Biochemist: The target is a glutamine amidotransferase type-2 domain-containing protein from Synechococcus elongatus: MCELLGMSANTPTDLCFSFRGFSARGGRTGEHRDGWGCAFYLGDRLLRVRDPEPAAESPLADVFRKIPIRSKLALSHIRKATQGTIDRRNCHPFSQRLGDREWVFAHNGHIDFDLLRDRCPLGRYQPQGETDSEHLFCWILDRLTHLTEPQPEQVLPILRDLSDRFPSPSIVNFLLGDGRYLYAHCSTALAWVTRRYPFTRASLIDEDHAIDFSGCTSPSDVVSIIATRPLTQDEVWTVLKPGDLLVLAEGEVVAPSATHPIAIAS

The starting nanobody is: QVQLQESGGGLVQAGGSLRLSCAASGSDFSDAFMGWYRQAPGKQREFVAISALRLRGYAGSVKGRFTISRDNAKNTVYLQMNSLEPEDTAVYYCNVFINLKYYWGQGTQVTVSA

Modelled complex:
């Protein structure tokens, strides 16, 4: 199983602290030694990297731990090989253009290909590789291709159907971004935290490293971090349940049921 | 086949300047990460500067003194090194990441005398 990291912010914000903890799982504190990738929106342009080296030992990952790349929406993915077989499903994140925006997708899981082909026939968007993840991404974009600027109200129904469309044993944790909105779907593991005034200190789980966010933020800054597993020991993370679906924008969790009381069954 | 040709190293006195060049060939480099690392004797190779799209990033020890630039028509990345200090003495390696693979130059010696 892989790991996911995502960020939404209301102002261009670097990901250095969170990426430092996350990338350590790519071969130092975790078993995810089979490559990593990142995507950062720099205005209307997408900076994307996919690197087959372990994230903990990668020359580029070292850059991303240290150099402030300021973005309002970013995501990352790290891989774990489970077998000696080459797994084409692992070159994340994927990107494709829809309308005036580059869309980006990273998936942690697996979907039976026969089921995927039967239930998600492709049209305009075609994968460049053969992974289940890229196929799902293309299908999502096909459902949106008639829209110039898809809004959450149009995207969420498509994503909400995925739990029923791909039940266990399929695993469909993903992050999907369009540069404004970050969509997150949980099937087995995702958690999130929002950082806002008053800002405090945070300590990484994966390294002996801490930051005092009050020294590097303004009172109006809002940043949400979403990850497969919590990255810090002293922040209160919200753990998602199977089937949970979030939209993040401008640093906030803005839709849908992510903010509902836990006692509501669906 | 990706090939890298480095130039511009040498001996300079403290406070002086040098400009390193790295010309790349054998692929389309428009989406490549291109940059510089260095290694002093007995030390680990360390990041110096990187360029990708409009991103220009620097290690803390060189920020404000070094400038990375890129000529996409020539597939060439440059490192302008100003206000050099003896601690900048190292072999400087051009690095290109493209098509899921790292390529490294042979390195060029920069020596800064007190």
């Amino acid at each position: 199983m892989c790991e996911l990291l995502g960020m939404s912010a209301n102002t261009p914000t670097d990901l250095c602290f969170s990426f430092r903890g996350f990338s350590a799982r790519g071969g130092r504190t975790g078993e995810h030694r089979d490559g990593w990738g990142c995507a950062f929106y720099l205005g209307d342009r997408l900076l994307r990297v996919r690197d087959p080296e372990p994230a903990a030992e990668s020359p580029l990952a070292d850059v991303f731990r240290k150099i402030p790349i300021r973005s309002k929406l970013a995501l990352s993915h790290i891989r774990k090989a489970t077998q000696g077989t080459i797994d084409r499903r692992n070159c994340h994140p994927f990107s494709q253009r829809l309308g005036d925006r580059e869309w980006v997708f990273a998936h942690n899981g697996h979907i039976d290909f026969d089921l995927l082909r039967d239930r998600c026939p492709l049209g305009r968007y075609q994968p460049q590789g053969e992974t289940d993840s890229e196929h799902l991404f293309c299908w999502i974009l096909d459902r949106l291709t008639h829209l110039t600027e898809p809004q959450p109200e149009q995207v969420l129904p498509i994503l909400r159907d995925l739990s029923d469309r791909f039940p266990s044993p399929s695993i469909v944790n993903f992050l999907l971004g369009d540069g404004r909105y970050l969509y997150a779907h949980c099937s087995t593991a995702l958690a999130w935290v929002t950082r806002r005034y008053p800002f405090t200190r945070a300590s990484l789980i994966d390294e002996d490293h801490a930051i005092d966010f009050s020294g590097c933020t303004s009172p109006s800054d809002v940043v949400s971090i979403i990850a497969t597993r919590p990255l810090t020991q002293d922040e209160v993370w919200t753990v998602l349940k199977p089937g949970d679906l979030l939209v993040l924008a401008e640093g906030e969790v803005v839709a849908p049921s992510a903010t509902h009381p836990i006692a509501i069954a669906s | 086949q990706v090939q890298l040709q480095e130039s511009g190293g040498g001996l300079v006195q403290a406070g002086g300047s040098l400009r390193l060049s790295c010309a790349a060939s054998g692929s389309d480099f428009s989406d490549a990460f291109m940059g510089w690392y260095r290694q002093a004797p007995g030390k680990q190779r360390e990041f110096v500067a990187i360029s990708a799209l409009r991103l220009r990033g620097y290690a803390g020890s060189v920020k404000g003194r070094f400038t990375i630039s890129r000529d996409n028509a020539k597939n060439t990345v440059y490192l302008q090194m100003n206000s050099l200090e003896p601690e900048d003495t190292a072999v400087y390696y051009c690095n290109v990441f493209i098509n899921l693979k790292y390529y490294w130059g042979q390195g060029t010696q920069v020596t800064v005398s007190a």

Structural biologist: Every structure and binding effect here is computed rather than measured.

Biochemist: Numbering each chain sequentially, what does Y102H do in the binder's CDR3?

Structural biologist: It is predicted to be deleterious. The tyrosine hydrogen-bonds to target D51, S58 and the L60 backbone, and lies against E53 and P59. Histidine keeps the D51 bond but loses S58 and L60, probably because it is shorter.

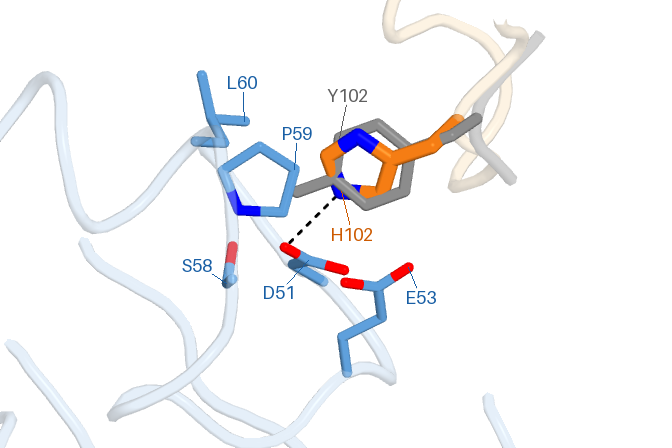
Y102H beside target D51, E53, S58, P59 and L60, with the old side chain gray, the new one orange and target residues blue. Only one of the repeated predictions is pictured each time, with dashes for its possible hydrogen bonds; the text goes by what most predictions agree on, which may be fewer bonds.

Biochemist: What about L53H/G57Y in CDR2?

Structural biologist: That design is a poorer predicted binder. Y57 reaches target I67 and I69, but H53 gives up leucine's contact with target L47. Binder F33 and L55 also lose target F64 and I69, respectively, so the tyrosine may displace as much packing as it adds.

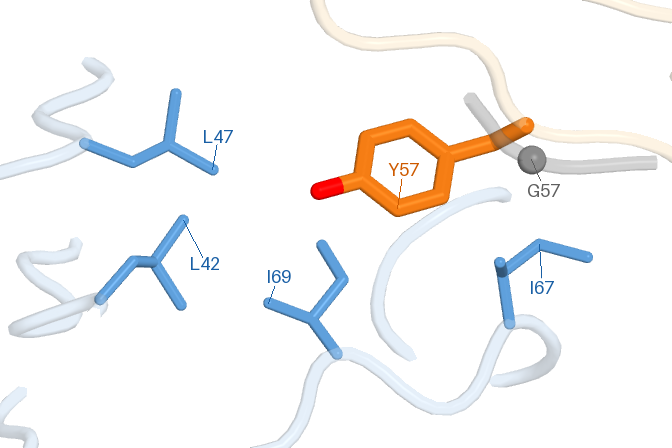
G57Y with target L42, L47, I67 and I69.

Biochemist: And F97I/Y102G, both in CDR3?

Structural biologist: The pair is expected to reduce affinity sharply, and the binder cannot be placed reliably. F97 normally covers target V49, D51 and L60. Shrinking it while deleting the side chain at 102 probably hollows out their shared patch.

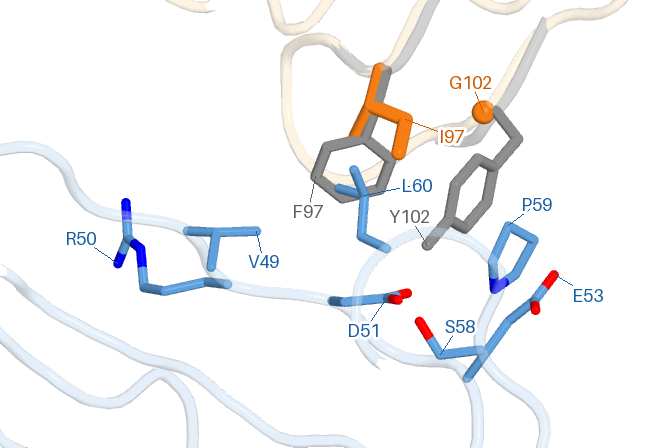
F97I/Y102G laid onto the working design's pose, near target V49, D51, S58 and L60.

Biochemist: How does F33K/R54S/Y102L fare?

Structural biologist: It is far inferior by the score, with no dependable pose. F33 in CDR1 sits against target L47, V49, L60 and F64, a greasy surface ill suited to lysine. The hydrogen bonds of Y102, and that of R54 to the target's L42 backbone, are also at stake, so the cause is unresolved.

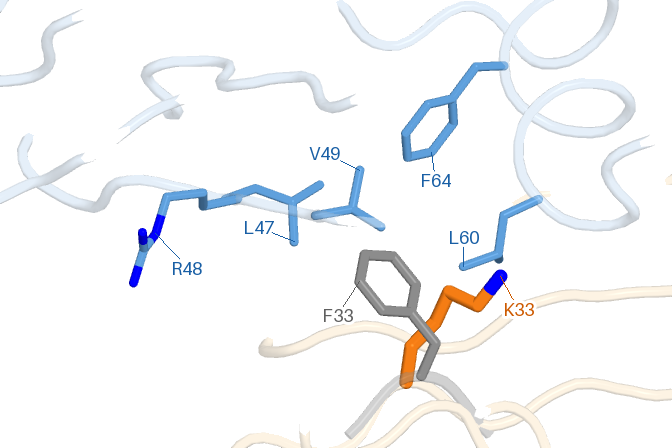
F33K overlaid on the working design's pose, with target L47, V49, L60 and F64.

Biochemist: What happens with I50A/Y102A?

Structural biologist: It is predicted to be strongly deleterious, and the docking becomes uncertain. Alanine probably falls short both of target V63, which I50 in CDR2 touches, and of the tyrosine's polar partners.

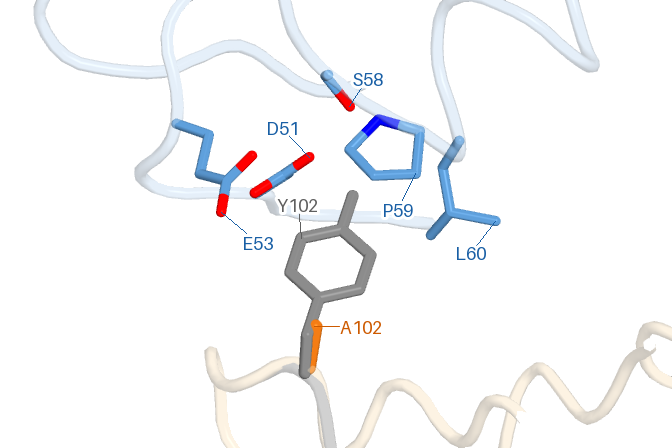
Y102A on the working design's pose, near target D51, S58 and P59.

Biochemist: And A52S/Y102R?

Structural biologist: This is a much poorer predicted binder, without a trustworthy placement. A52 in CDR2 only grazes target L47, so I suspect the arginine. Despite acidic target D51 and E53 nearby, it may fit less well than a ring against P59.

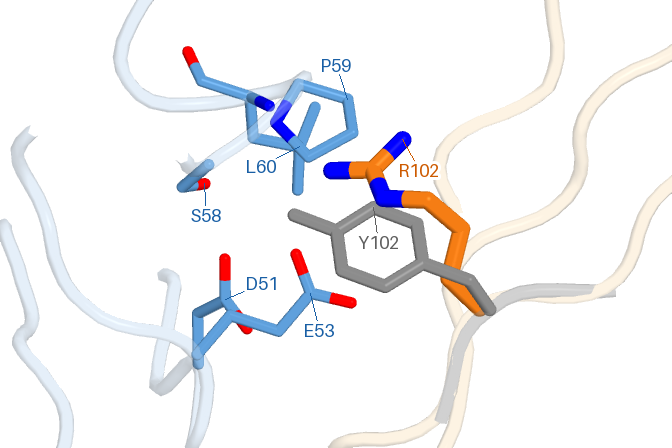
Y102R superimposed on the working design's pose, with target D51, E53 and P59.

Biochemist: What of G57Q/F97T/Y102R?

Structural biologist: Expected affinity drops steeply, and no clear pose emerges. G57 hardly meets target I67, but both CDR3 substitutions remove rings that contact target D51 and L60, which seems the likelier cost.

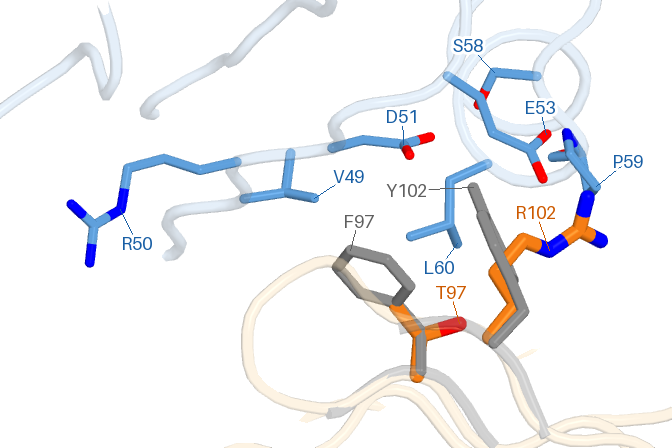
F97T and Y102R on the working design's pose, near target V49, D51 and L60.

Biochemist: How about F33P/Y102R?

Structural biologist: It too is far inferior by the score, with an unresolved placement. Proline removes the ring from the target's hydrophobic patch around V49 and may distort CDR1. Since arginine always comes with other substitutions, its own effect stays unknown.

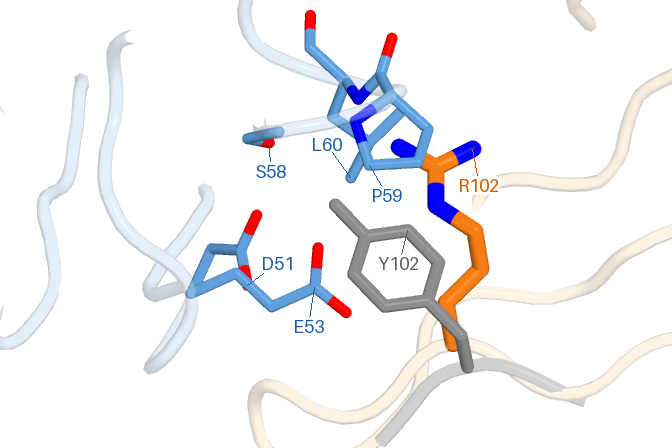
Y102R laid onto the working design's pose, with target D51, E53, S58 and L60.

Biochemist: What does A52V/L53F/Y102S give?

Structural biologist: A poorer predicted binder. V52 still only brushes target L47, while F53 keeps L47 and adds R45. S102 holds no consistent contact, and that loss plausibly outweighs the CDR2 gain.

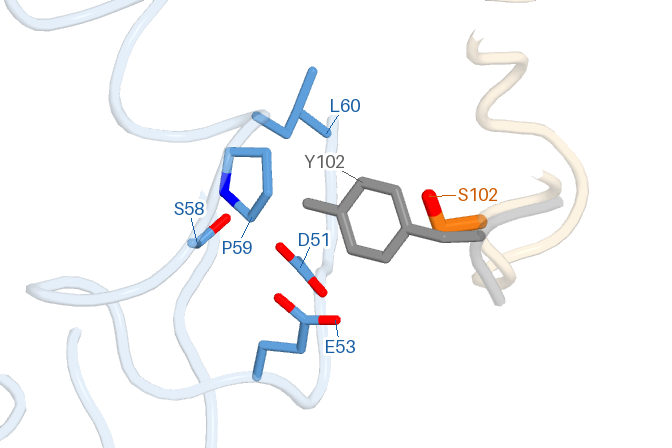
Y102S with target D51, E53, S58, P59 and L60.

Biochemist: And L55E, in CDR2?

Structural biologist: Alone, it is expected to reduce affinity greatly, leaving the pose in doubt. The leucine rests against target I69, and a carboxylate probably pays heavily for shedding water beside that hydrophobic side chain.

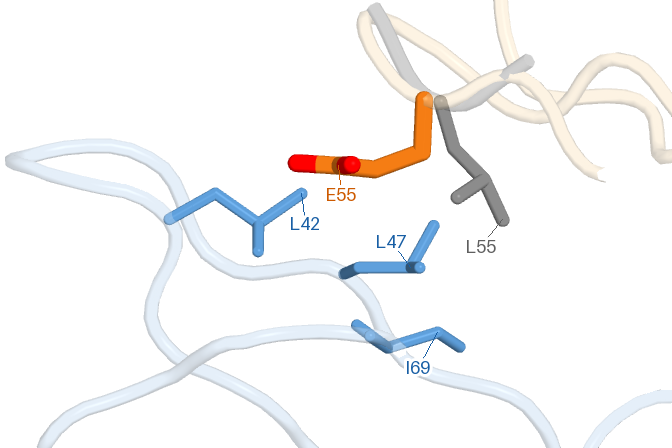
L55E overlaid on the working design's pose, near target L42, L47 and I69.

Biochemist: What about Y102S by itself?

Structural biologist: It is predicted to be strongly deleterious, with no reliable pose. Serine keeps a hydroxyl but presumably lacks the reach to bond with target D51 or cover P59. The milder result with A52V/L53F suggests that those substitutions partly compensate.

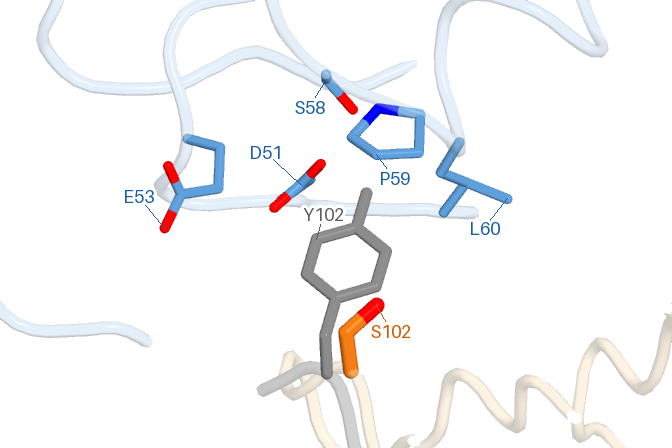
Y102S on the working design's pose, beside target D51, S58 and P59.

Biochemist: What does L100Q do in CDR3?

Structural biologist: It is predicted to be beneficial, and this becomes the working design. Leucine touches target R50 and P52. Glutamine keeps R50, trades P52 for R88 and hydrogen-bonds to the R88 backbone, which may explain the gain even though framework W104 loses target P59.

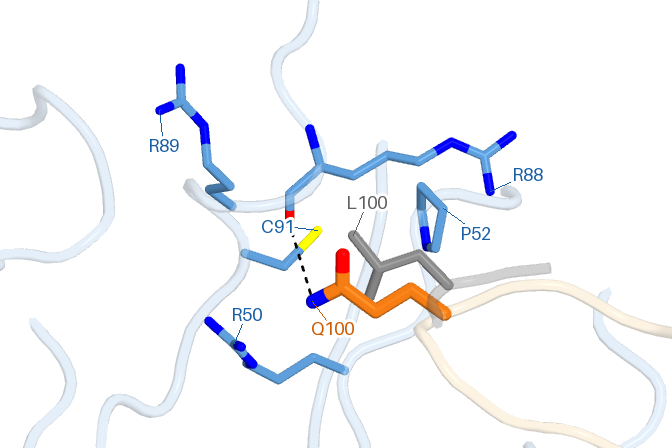
L100Q with target R50, P52 and R88.

Biochemist: On that background, how does F33L/Y58R/Q100W do?

Structural biologist: It is far inferior by the score, and the pose moves. W100 reaches target D51, P52, R88 and C91 but lacks the backbone bond. L33 retains only target L60, and R58 in CDR2, like the tyrosine, just skims target I67. Binder L53 and F97 lose target L47 and D51, respectively. A smaller residue at 33 and a bulkier one at 100 may together unseat the binder.

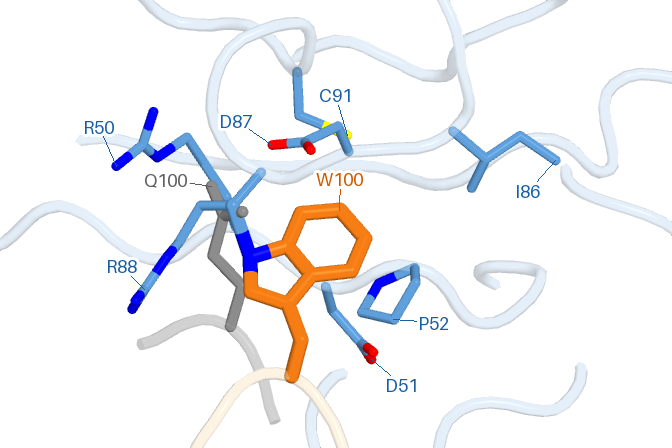
Q100W with target D51, P52, R88 and C91.

Biochemist: And Y58H/Y102H, also with Q100?

Structural biologist: The pair is expected to enhance affinity, so both are carried forward. H58 remains marginal at target I67, while H102 keeps the D51 bond and P59 contact but loses E53, S58 and L60. Framework F47 gains target D62, binder R54 approaches the like-charged target R45, and binder F33 and L53 lose target L47. These contacts don't explain the gain. Y102H is unfavorable in the starting design, so H58 or Q100 may alter its effect.

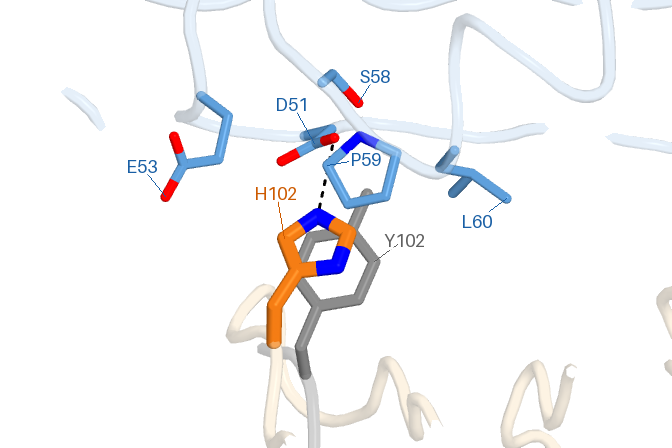
Y102H near target D51, E53, S58, P59 and L60.

Biochemist: From there, what does F33Y/R54I/Q100Y do?

Structural biologist: It is superior by the score and becomes the working design. Y33 preserves contact with target V49 and L60. I54 lies against target R45 and L47, removing the pairing of positive charges. Q100 has only faint contacts in the preceding design, whereas Y100 spreads across target R50, D51, P52, I86, D87 and R88. Charge relief and broader packing could both help, but neither is isolated.

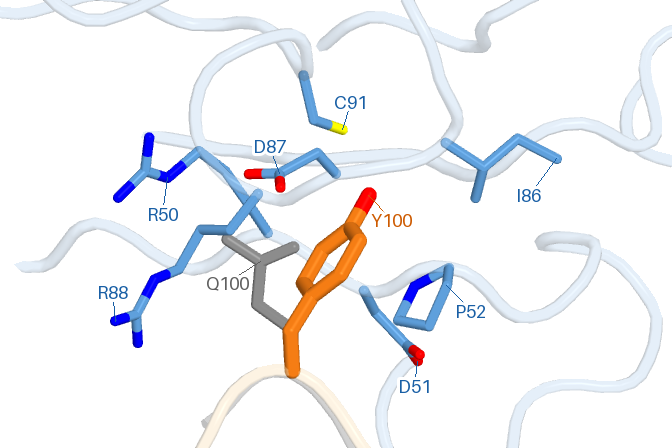
Q100Y with target R50, D51, P52, I86, D87 and R88.

Biochemist: Which design is best overall?

Structural biologist: The one carrying F33Y/R54I/Y58H/L100Y/Y102H, a far better predicted binder than the start, with a confidently modelled interface: QVQLQESGGGLVQAGGSLRLSCAASGSDFSDAYMGWYRQAPGKQREFVAISALILRGHAGSVKGRFTISRDNAKNTVYLQMNSLEPEDTAVYYCNVFINYKHYWGQGTQVTVSA

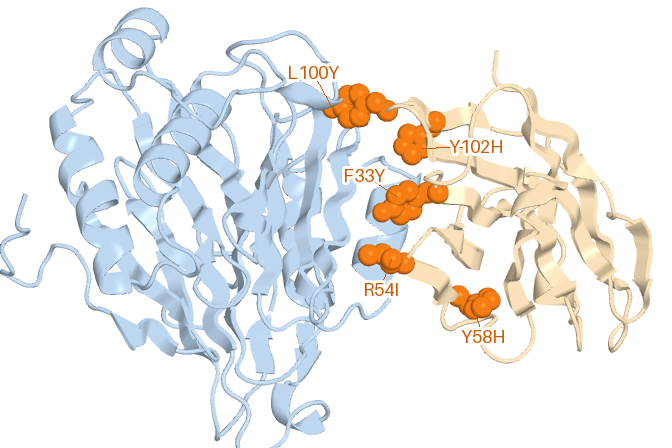
The final complex, with the target pale blue, the binder pale orange and side chains that differ from the start as orange spheres.

Biochemist: So what does this target want from a binder?

Structural biologist: The predictions favor aromatic rings at binder positions 33 and 97 around target L60, and hydrophobic I50 and L55 against target V63 and I69. Framework Y37 bonds to the target's P59 backbone and F47 covers its V63 and I67, though neither is varied. Position 102 suits a ring that hydrogen-bonds to target D51 and covers P59: tyrosine, or histidine in the right context. At 100, glutamine or tyrosine reaching target R88 does well, and the best design has an uncharged, hydrophobic residue at 54 beside target R45.

They disfavor glutamate at 55 and serine at 102. Designs with other small residues or arginine at 102, or without the rings at 33 or 97, also fare badly, though that evidence comes from combined substitutions.